# Fitting a minibinder to a mandelate racemase family protein

This site posed a mixed chemical problem. Strands offering backbone hydrogen bonds lay beside helices and loops where hydrophobic side chains mingled with charged ones, so a binder had to cover greasy surface without stranding polar groups. The target was a bacterial mandelate racemase/muconate lactonizing enzyme C-terminal domain-containing protein.

Target sequence: MRDQLDGWATAGFTAVKIKVGEDHGARLARDTSRVRQARAALGPHIDLFVDANGAYGAQQAINWWRNLHDSGAQVTWFEEPVSSDDLAGLARVRDAVGADVTAGEYGYDLTYFGRMLAAEAVDCLQVDVTRCGGITEWLRIAAVAASRHLDVSGHCAPHAHAAVAAATPNLRHLEWFHDHTRIESLLFDGATEAVNGTLTLTDAPGNGLTLRRHRAEQFRVS

Starting 92-residue minibinder: MKKLKLFAYQGLFGGDLSEEDIELIARVANKFIEEEKRRVRRESDEDLSDEEIDDLIFFKAFSFMSDLISAALRGSENIDESFYDLYKRHSR

In silico complex, binder last:
């Protein structure tokens, strides 16, 4: 963990997210220790995000975040502290913590995001163009979020998002997902590197990626 | 040229997917991609170029790959069974 976080800090990323909620939230001390190690590795100026993938209960998430905050960890983004199906729980955590509360990576249509917005459940929507119904549905979701003065963030696959994200006035950022980029480079040509924590949109047609030919041969046992 | 802000994410508790898992995901994703290319060619009335076929299947391929990665990150003791189920769901 430390070497990867140091690498991103040196590469100019201004925000880094780590996973918490180990063993369905049964390992709070380990979660806390991991956040402290991440803060130490990143220094005091990089935004530190956490993602629980729905592992906590609402009160558990609130208490855990407050203990981190009191200890000087500056966590500013708390993703999916409870299940994204628990919109009331998301709203409760949002009201109680000082971090932005976010969810939505599992959202498959505008109706789900409409319910999320009506519940006032999040401070920023996280949307995945490969799951939410494609580019047209993404633009509809982003417009409804904008009507409530909320931004959208792209879940994963930053190259797949690049064109639609550039067309989205209330885009906050895209997720540079480490293991995802490792596999993208094996399956696609045209992936560009992050430069100073940004992705530059190219003039290439479509999304700028192409499927690599002869992939099966590359993965055969020698 | 537009520059899009990124945040970086490490999706495992203190580590990365193993090279073995990366290779397995790539193989399964590639098999799915090749089957989808064949399906599009069978169902099309037109003689589509390789680029046109790639564009038509792109989001479906990415969605499947993303689901495989998510399954692997959950520490799947039954990773093969999870991948098989995902393959079947995405194939139709």
């Amino acid at each position: 963990m430390r070497d990867q976080l140091d690498g991103w800090a040196t590469a100019g990323f201004t925000a880094v997210k780590i996973k918490v909620g180990e063993d369905h939230g049964a390992r709070l001390a380990r979660d806390t220790s991991r956040v402290r190690q991440a803060r130490a590795a990143l220094g005091p100026h990089i935004d530190l995000f956490v993602d629980a993938n729905g592992a906590y209960g609402a009160q558990q998430a609130i208490n855990w975040w407050r203990n981190l905050h009191d200890s000087g960890a500056q966590v500013t983004w708390f993703e999916e502290p409870v299940s994204s199906d628990d919109l009331a729980g998301l709203a409760r955590v949002r009201d109680a913590v000082g971090a932005d509360v976010t969810a939505g990576e599992y959202g498959y249509d505008l109706t789900y995001f409409g319910r999320m917005l009506a519940a006032e459940a999040v401070d920023c929507l996280q949307v995945d163009v490969t799951r939410c119904g494609g580019i047209t549905e993404w633009l509809r979701i982003a417009a409804v979020a904008a009507s409530r003065h909320l931004d959208v963030s792209g879940h994963c696959a930053p190259h797949a998002h690049a064109a639609v994200a550039a067309a989205t006035p209330n885009l906050r950022h895209l997720e540079w997902f480490h293991d995802h980029t490792r596999i993208e480079s094996l399956l696609f040509d045209g992936a560009t590197e992050a430069v100073n924590g940004t992705l530059t949109l190219t003039d290439a047609p479509g999304n700028g990626l192409t499927l690599r030919r002869h992939r099966a041969e590359q993965f055969r046992v020698s | 040229m537009k520059k899009l802000k990124l945040f970086a994410y490490q999706g495992l508790f203190g580590g990365d997917l193993s090279e073995e898992d990366i290779e397995l995901i790539a193989r399964v994703a590639n098999k799915f991609i090749e089957e989808e290319k064949r399906r599009v060619r069978r169902e099309s009335d037109e003689d589509l170029s390789d680029e046109e076929i790639d564009d038509l299947i792109f989001f479906k391929a990415f969605s499947f790959m993303s689901d495989l990665i998510s399954a692997a990150l959950r520490g799947s003791e039954n990773i093969d069974e999870s991948f098989y189920d995902l393959y079947k769901r995405h194939s139709r």

The starting binder paired its N-terminal strand with target strands and laid two helices against the neighboring surface. All structures and outcomes here were computed, with a prediction model's interface score, rather than an experiment, deciding each verdict. Every mutation was in the binder, and each step was built on and compared with the best design so far, the current lead.

## Step 1: I22L+S63G

Ile22, in the binder's first helix, rested on target Arg182 and Ile183, while Ser63, in the second, met target Thr130. The pair was disfavored by the calculation and dropped. Leucine kept the same partners, but glycine scarcely reached Thr130. Glycine's poor helix propensity may have contributed, though neither mutation was tested alone.

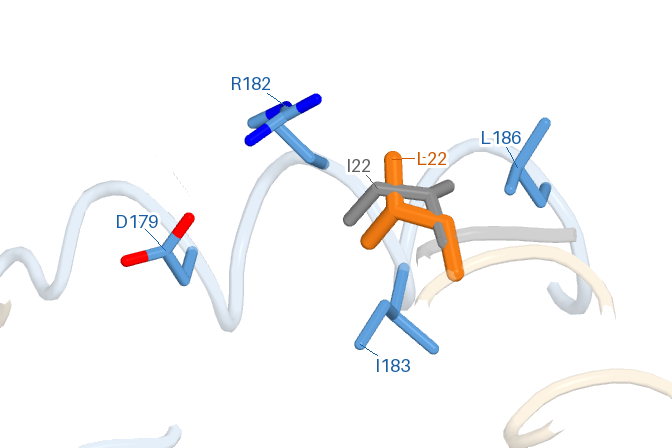
I22L near target Arg182 and Ile183, with the old side chain gray, the new one orange and target residues blue. Only one of the repeated predictions is pictured each time, with dashes for its possible hydrogen bonds; some don't hold up in repeat predictions, and the text doesn't count them.

## Step 2: F13N+R27K+I57F+M65F

Binder Phe13 covered target Lys19 through Glu22 and Arg34, and Arg27 grazed target Phe219. Ile57 touched target Leu211, and Met65 lay against target Ile183, Leu187 and Phe188. This variant was inferior by the score and was discarded. Phe65 added target His180 and Glu184, and Lys27 reached target Val221, but Asn13 retained only Arg34 and Phe57 had no consistent partner. No single cause could be separated out.

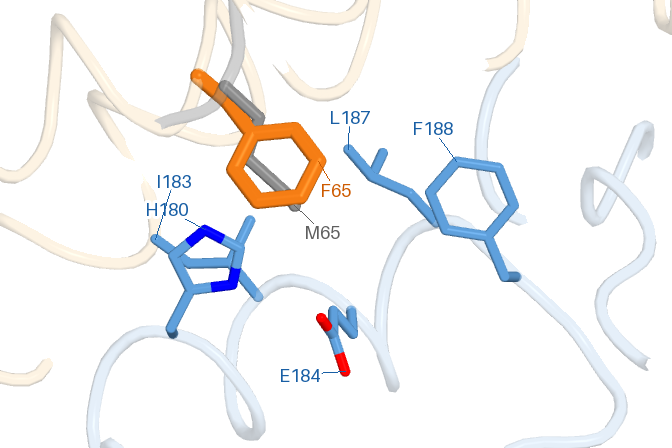
M65F among target His180, Ile183, Glu184, Leu187 and Phe188.

## Step 3: F58Q

Phe58, in the binder's second helix, leaned on target Phe188, Asn207 and Leu209. Replacing it brought a predicted gain, and the variant became the current lead. Glutamine hydrogen-bonded to the Asn207 side chain and the Leu209 backbone. Its amide probably satisfied polar groups that a phenyl ring could only cover.

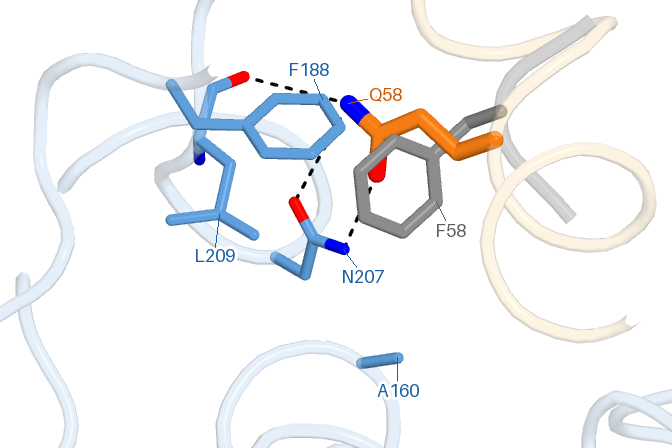
F58Q beside target Phe188, Asn207 and Leu209.

## Step 4: I22V

This mutation trimmed one carbon from the binder side chain facing target Arg182 and Ile183. The score was essentially unchanged, so isoleucine stayed. Valine only brushed those residues and target Leu186, suggesting that a snug fit was not essential here.

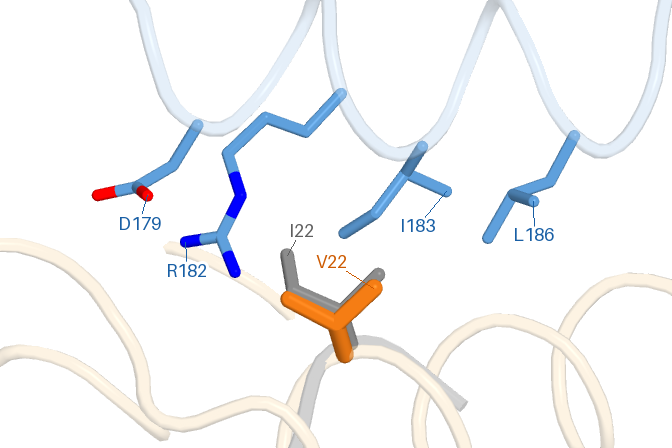
I22V facing target Arg182, Ile183 and Leu186.

## Step 5: F13I+K37I

Binder Phe13 spanned the target loop around Gly21, and Lys37 sat near the like charge of target Arg213. The calculation found little difference, and the current lead stood. Ile13 held target Lys19, Glu22 and Arg34, while Ile37 lightly touched target Leu211 and Arg215. Removing the apparent repulsion brought no net benefit in this pairing.

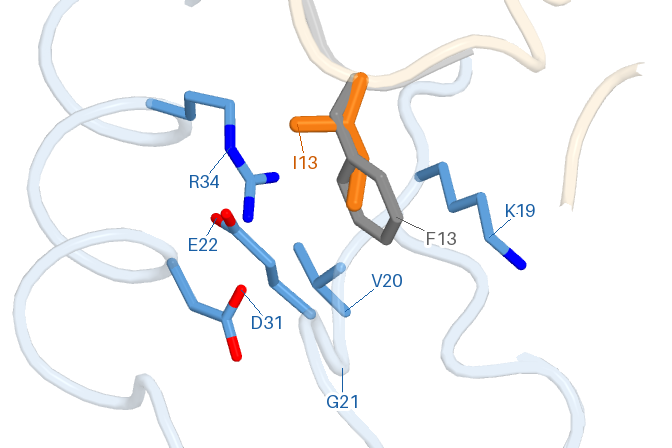
F13I near target Lys19, Glu22 and Arg34.

## Step 6: K5Q+F7D+S70E+L73Y

On the binder strand, Lys5 touched target His173, and Phe7 lay across target Ala15, Lys17, Phe49 and His173 through Glu175. In the second helix, Ser70 had no stable partner and Leu73 met target Phe177. The combination was predicted to bind better and became the current lead.

Gln5 kept the lysine's contacts, and Glu70 remained unengaged. Asp7 formed a salt bridge with Lys17 and a hydrogen bond with His173, although it approached the negative Glu175. Tyr73 stayed on Phe177 and hydrogen-bonded to target Asp179. The new polar bonds plausibly helped, but the gain belonged to the set.

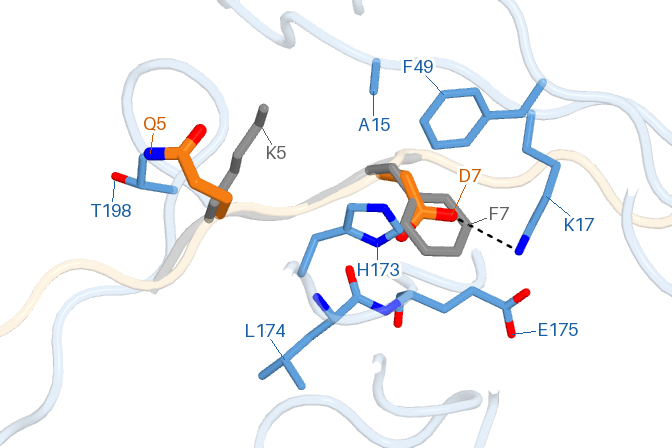
F7D and K5Q near target Lys17, Phe49, His173 and Glu175.

## Step 7: Q10R+I25T+A26S+E34D

Binder Gln10 contacted target Met1 and Trp8 and made a backbone hydrogen bond with target Lys17. In the first helix, Ile25 met target Ile183, Ala26 met target Phe219, and Glu34 formed a salt bridge with target Arg220. The result was a large predicted loss, and the set was dropped. The model could not place the binder reliably, so no contacts explained the result. Making the helix face more polar was one possible cause.

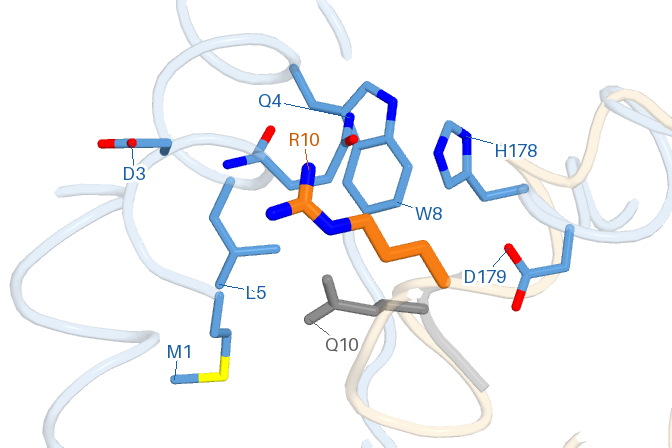
Q10R overlaid on the earlier design's pose, near target Met1, Gln4 and Trp8.

## Step 8: Y84A

Tyr84, in the binder's third helix, made no lasting contact with the target. Predicted binding was about the same, and tyrosine was retained. Alanine was equally unengaged, as expected for a position away from the interface.

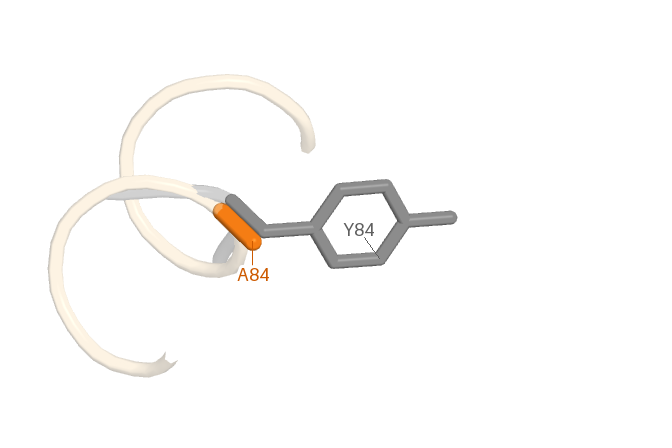
Y84A, with no target residue close enough to be drawn.

## Step 9: D16I+A26S+N30L+E34R

Binder Asp16 touched target His178 near the like-charged Asp179, and Ala26 rested on target Phe219. Asn30 hydrogen-bonded to the backbone of target Ala216, while Glu34 paired with target Arg220. The calculation rated this about level with the current lead, which was kept. Ile16 stayed on His178, Ser26 skimmed target Ile183, Leu186 and Leu187, and Leu30 found target Leu211. Arg34 faced Arg220 with a like charge, so either that salt bridge mattered little or other changes compensated.

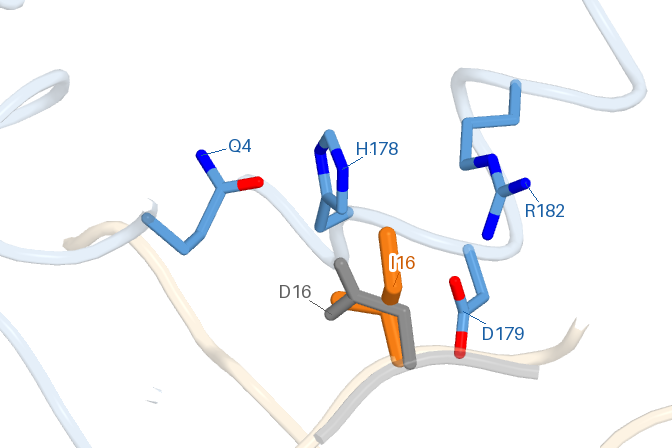
D16I beside target His178 and Asp179.

## Step 10: L4F+L17K

Binder Leu4 nestled among target Ala165, Leu174 and Leu201. In the loop after the strand, Leu17 touched target Asp179 and used its backbone to hydrogen-bond with that residue and target Arg182. By the model, this variant was much less likely to bind, and it was set aside. No dependable pose emerged. Phenylalanine may have crowded the leucine's niche, or lysine may have been repelled by Arg182.

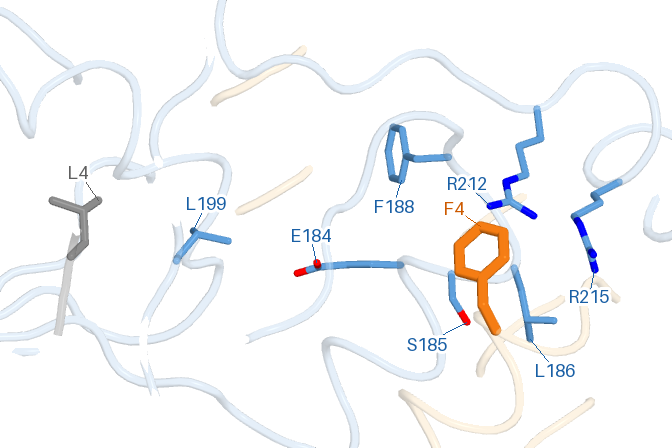
L4F overlaid on the earlier design's pose, with target Leu186, Phe188 and Leu199 drawn.

## Step 11: I22Q+F59S

Binder Ile22 lay against target Arg182 and Ile183, and Phe59 covered a patch formed by target Val129, Thr130, Gly134, Ile135 and Ala160. The calculation strongly disfavored the pair, leaving the current lead in place. The binder's position became uncertain. Both mutations replaced hydrophobic contacts with polar side chains, a likely cost that could not be divided between them.

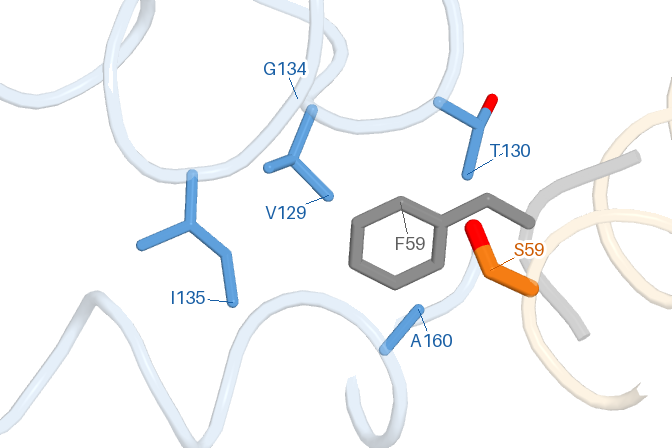
F59S by target Val129, Thr130, Gly134, Ile135 and Ala160.

## Step 12: L4W+Q5Y

Binder Leu4 and Gln5 made backbone hydrogen bonds with target Leu199 and Leu174, respectively, and the glutamine also touched target His173. The variant was predicted to bind far worse and was abandoned. Again there was no trustworthy pose. Together with step 10, this suggested limited room at position 4, although both aromatic replacements came with a second mutation.

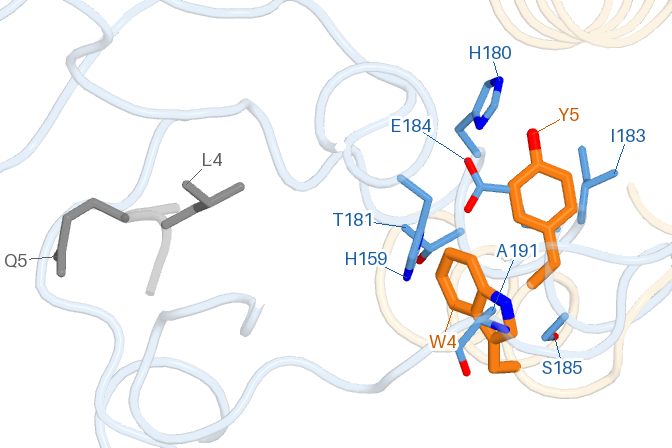
L4W and Q5Y overlaid on the earlier design's pose, with target His159, His180 and Glu184 drawn.

## Step 13: F13Q

Here the binder ring covering target Lys19 through Glu22 and Arg34 was replaced on its own. The score hardly moved, and Phe13 remained. Glutamine kept Lys19, Glu22 and Arg34 and hydrogen-bonded to the Val20 backbone, perhaps offsetting the lost ring surface.

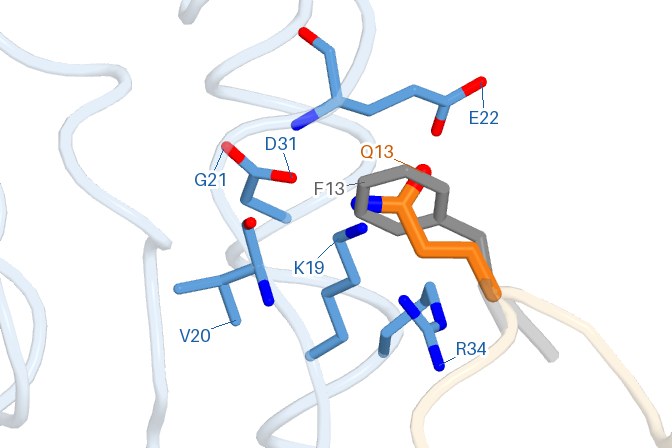
F13Q near target Lys19, Val20, Glu22 and Arg34.

## Step 14: F13N

A shorter amide took the place of binder Phe13 against the same target loop. The prediction was again comparable, so the current lead held. Asparagine touched target Glu22 and hydrogen-bonded to target Arg34. Position 13 appeared permissive, which pointed to the other mutations in step 2, although that step had a different background.

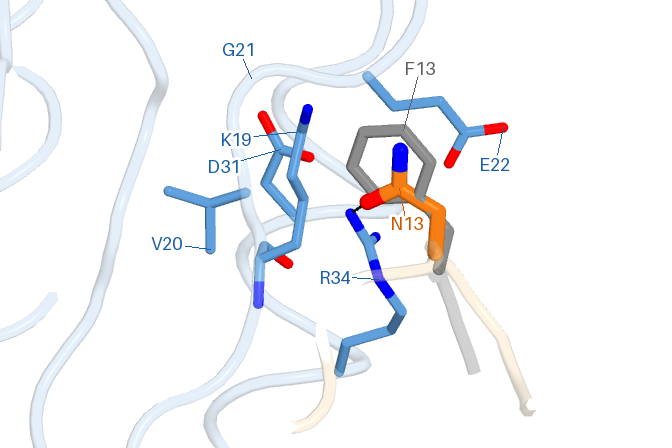
F13N near target Glu22 and Arg34.

## Step 15: D7F+I69T

Binder Asp7 paired with target Lys17 and His173 but sat close to target Glu175. Ile69, in the second helix, touched target Phe177, Asp179, His180 and Ile183. The variant was superior by the score and became the current lead.

The restored Phe7 regained its broad contacts and kept the backbone bonds to target Leu174 and Trp176, while Thr69 retained Phe177 and His180. Relief of repulsion with Glu175 may have helped, as might a smaller, more polar residue at 69. Either way, the aspartate's salt bridge was dispensable in this combination.

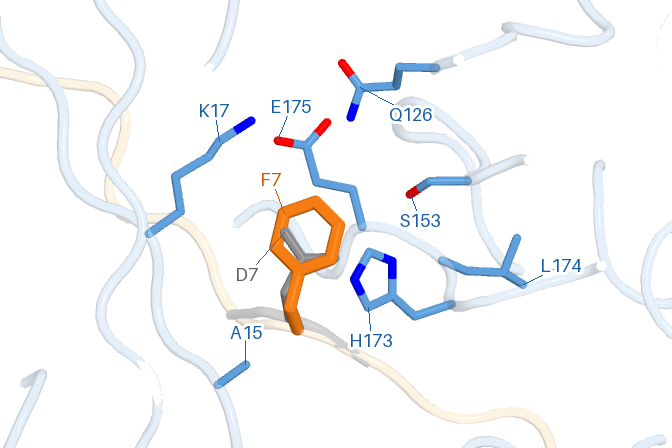
D7F among target Ala15, Lys17, His173 and Glu175.

## Step 16: I22K

Binder Ile22 now contacted target Asp179 as well as Arg182 and Ile183. This mutation produced a large predicted loss and was not kept. Lysine still reached Arg182 and Ile183, but brought a positive charge beside the arginine, and binder Leu17 lost its backbone bond to Arg182. Since valine had been tolerated, charge repulsion was a likely cause.

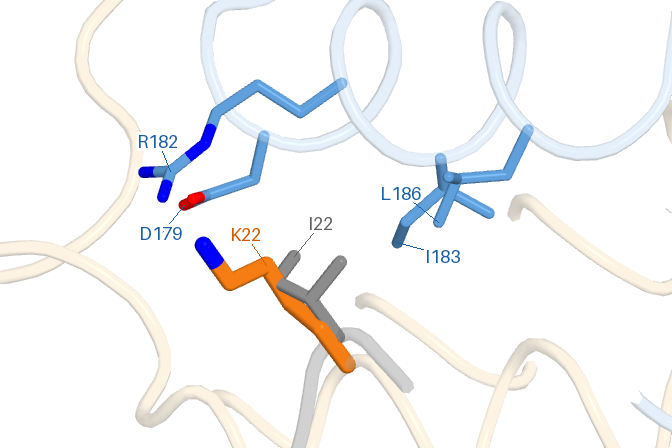
I22K beside target Asp179, Arg182 and Ile183.

## The final design

The best design came from step 15 and carried K5Q+F58Q+I69T+S70E+L73Y relative to the start. It was far superior to the starting binder by the score, with a confidently predicted interface.

Final sequence: MKKLQLFAYQGLFGGDLSEEDIELIARVANKFIEEEKRRVRRESDEDLSDEEIDDLIQFKAFSFMSDLTEAAYRGSENIDESFYDLYKRHSR

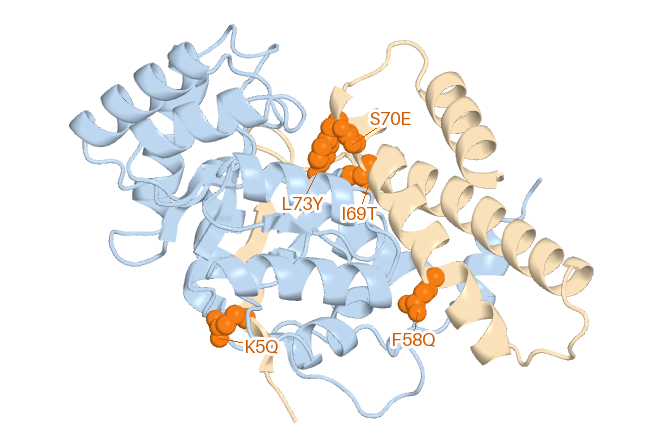
The final complex, with the target pale blue, the binder pale orange and side chains that differ from the start as orange spheres.

## What this target wants from a binder

The predictions favored a binder strand anchored by backbone hydrogen bonds through positions 4 to 10, with leucine at 4 and phenylalanine at 7 in the best design. On the helices, they favored a modest aliphatic residue at 22 and an amide at 58 facing target Asn207, the only gain traced to a single mutation.

Binder Phe59, Phe62 and Met65 supplied hydrophobic cover, while Ser66 and Asp67 engaged target Arg131. Thr69 against target His180, Glu70 bonded to target Tyr106 and Tyr73 bridging target Phe177 and Asp179 were favored only within combinations. Positions 13 and 84 tolerated the replacements tested singly.

The clearest thing to avoid was positive charge at 22, beside target Arg182. With less certainty, the predictions also argued against aromatic bulk at 4, glycine at 63 and polar replacements for Ile25 or Phe59.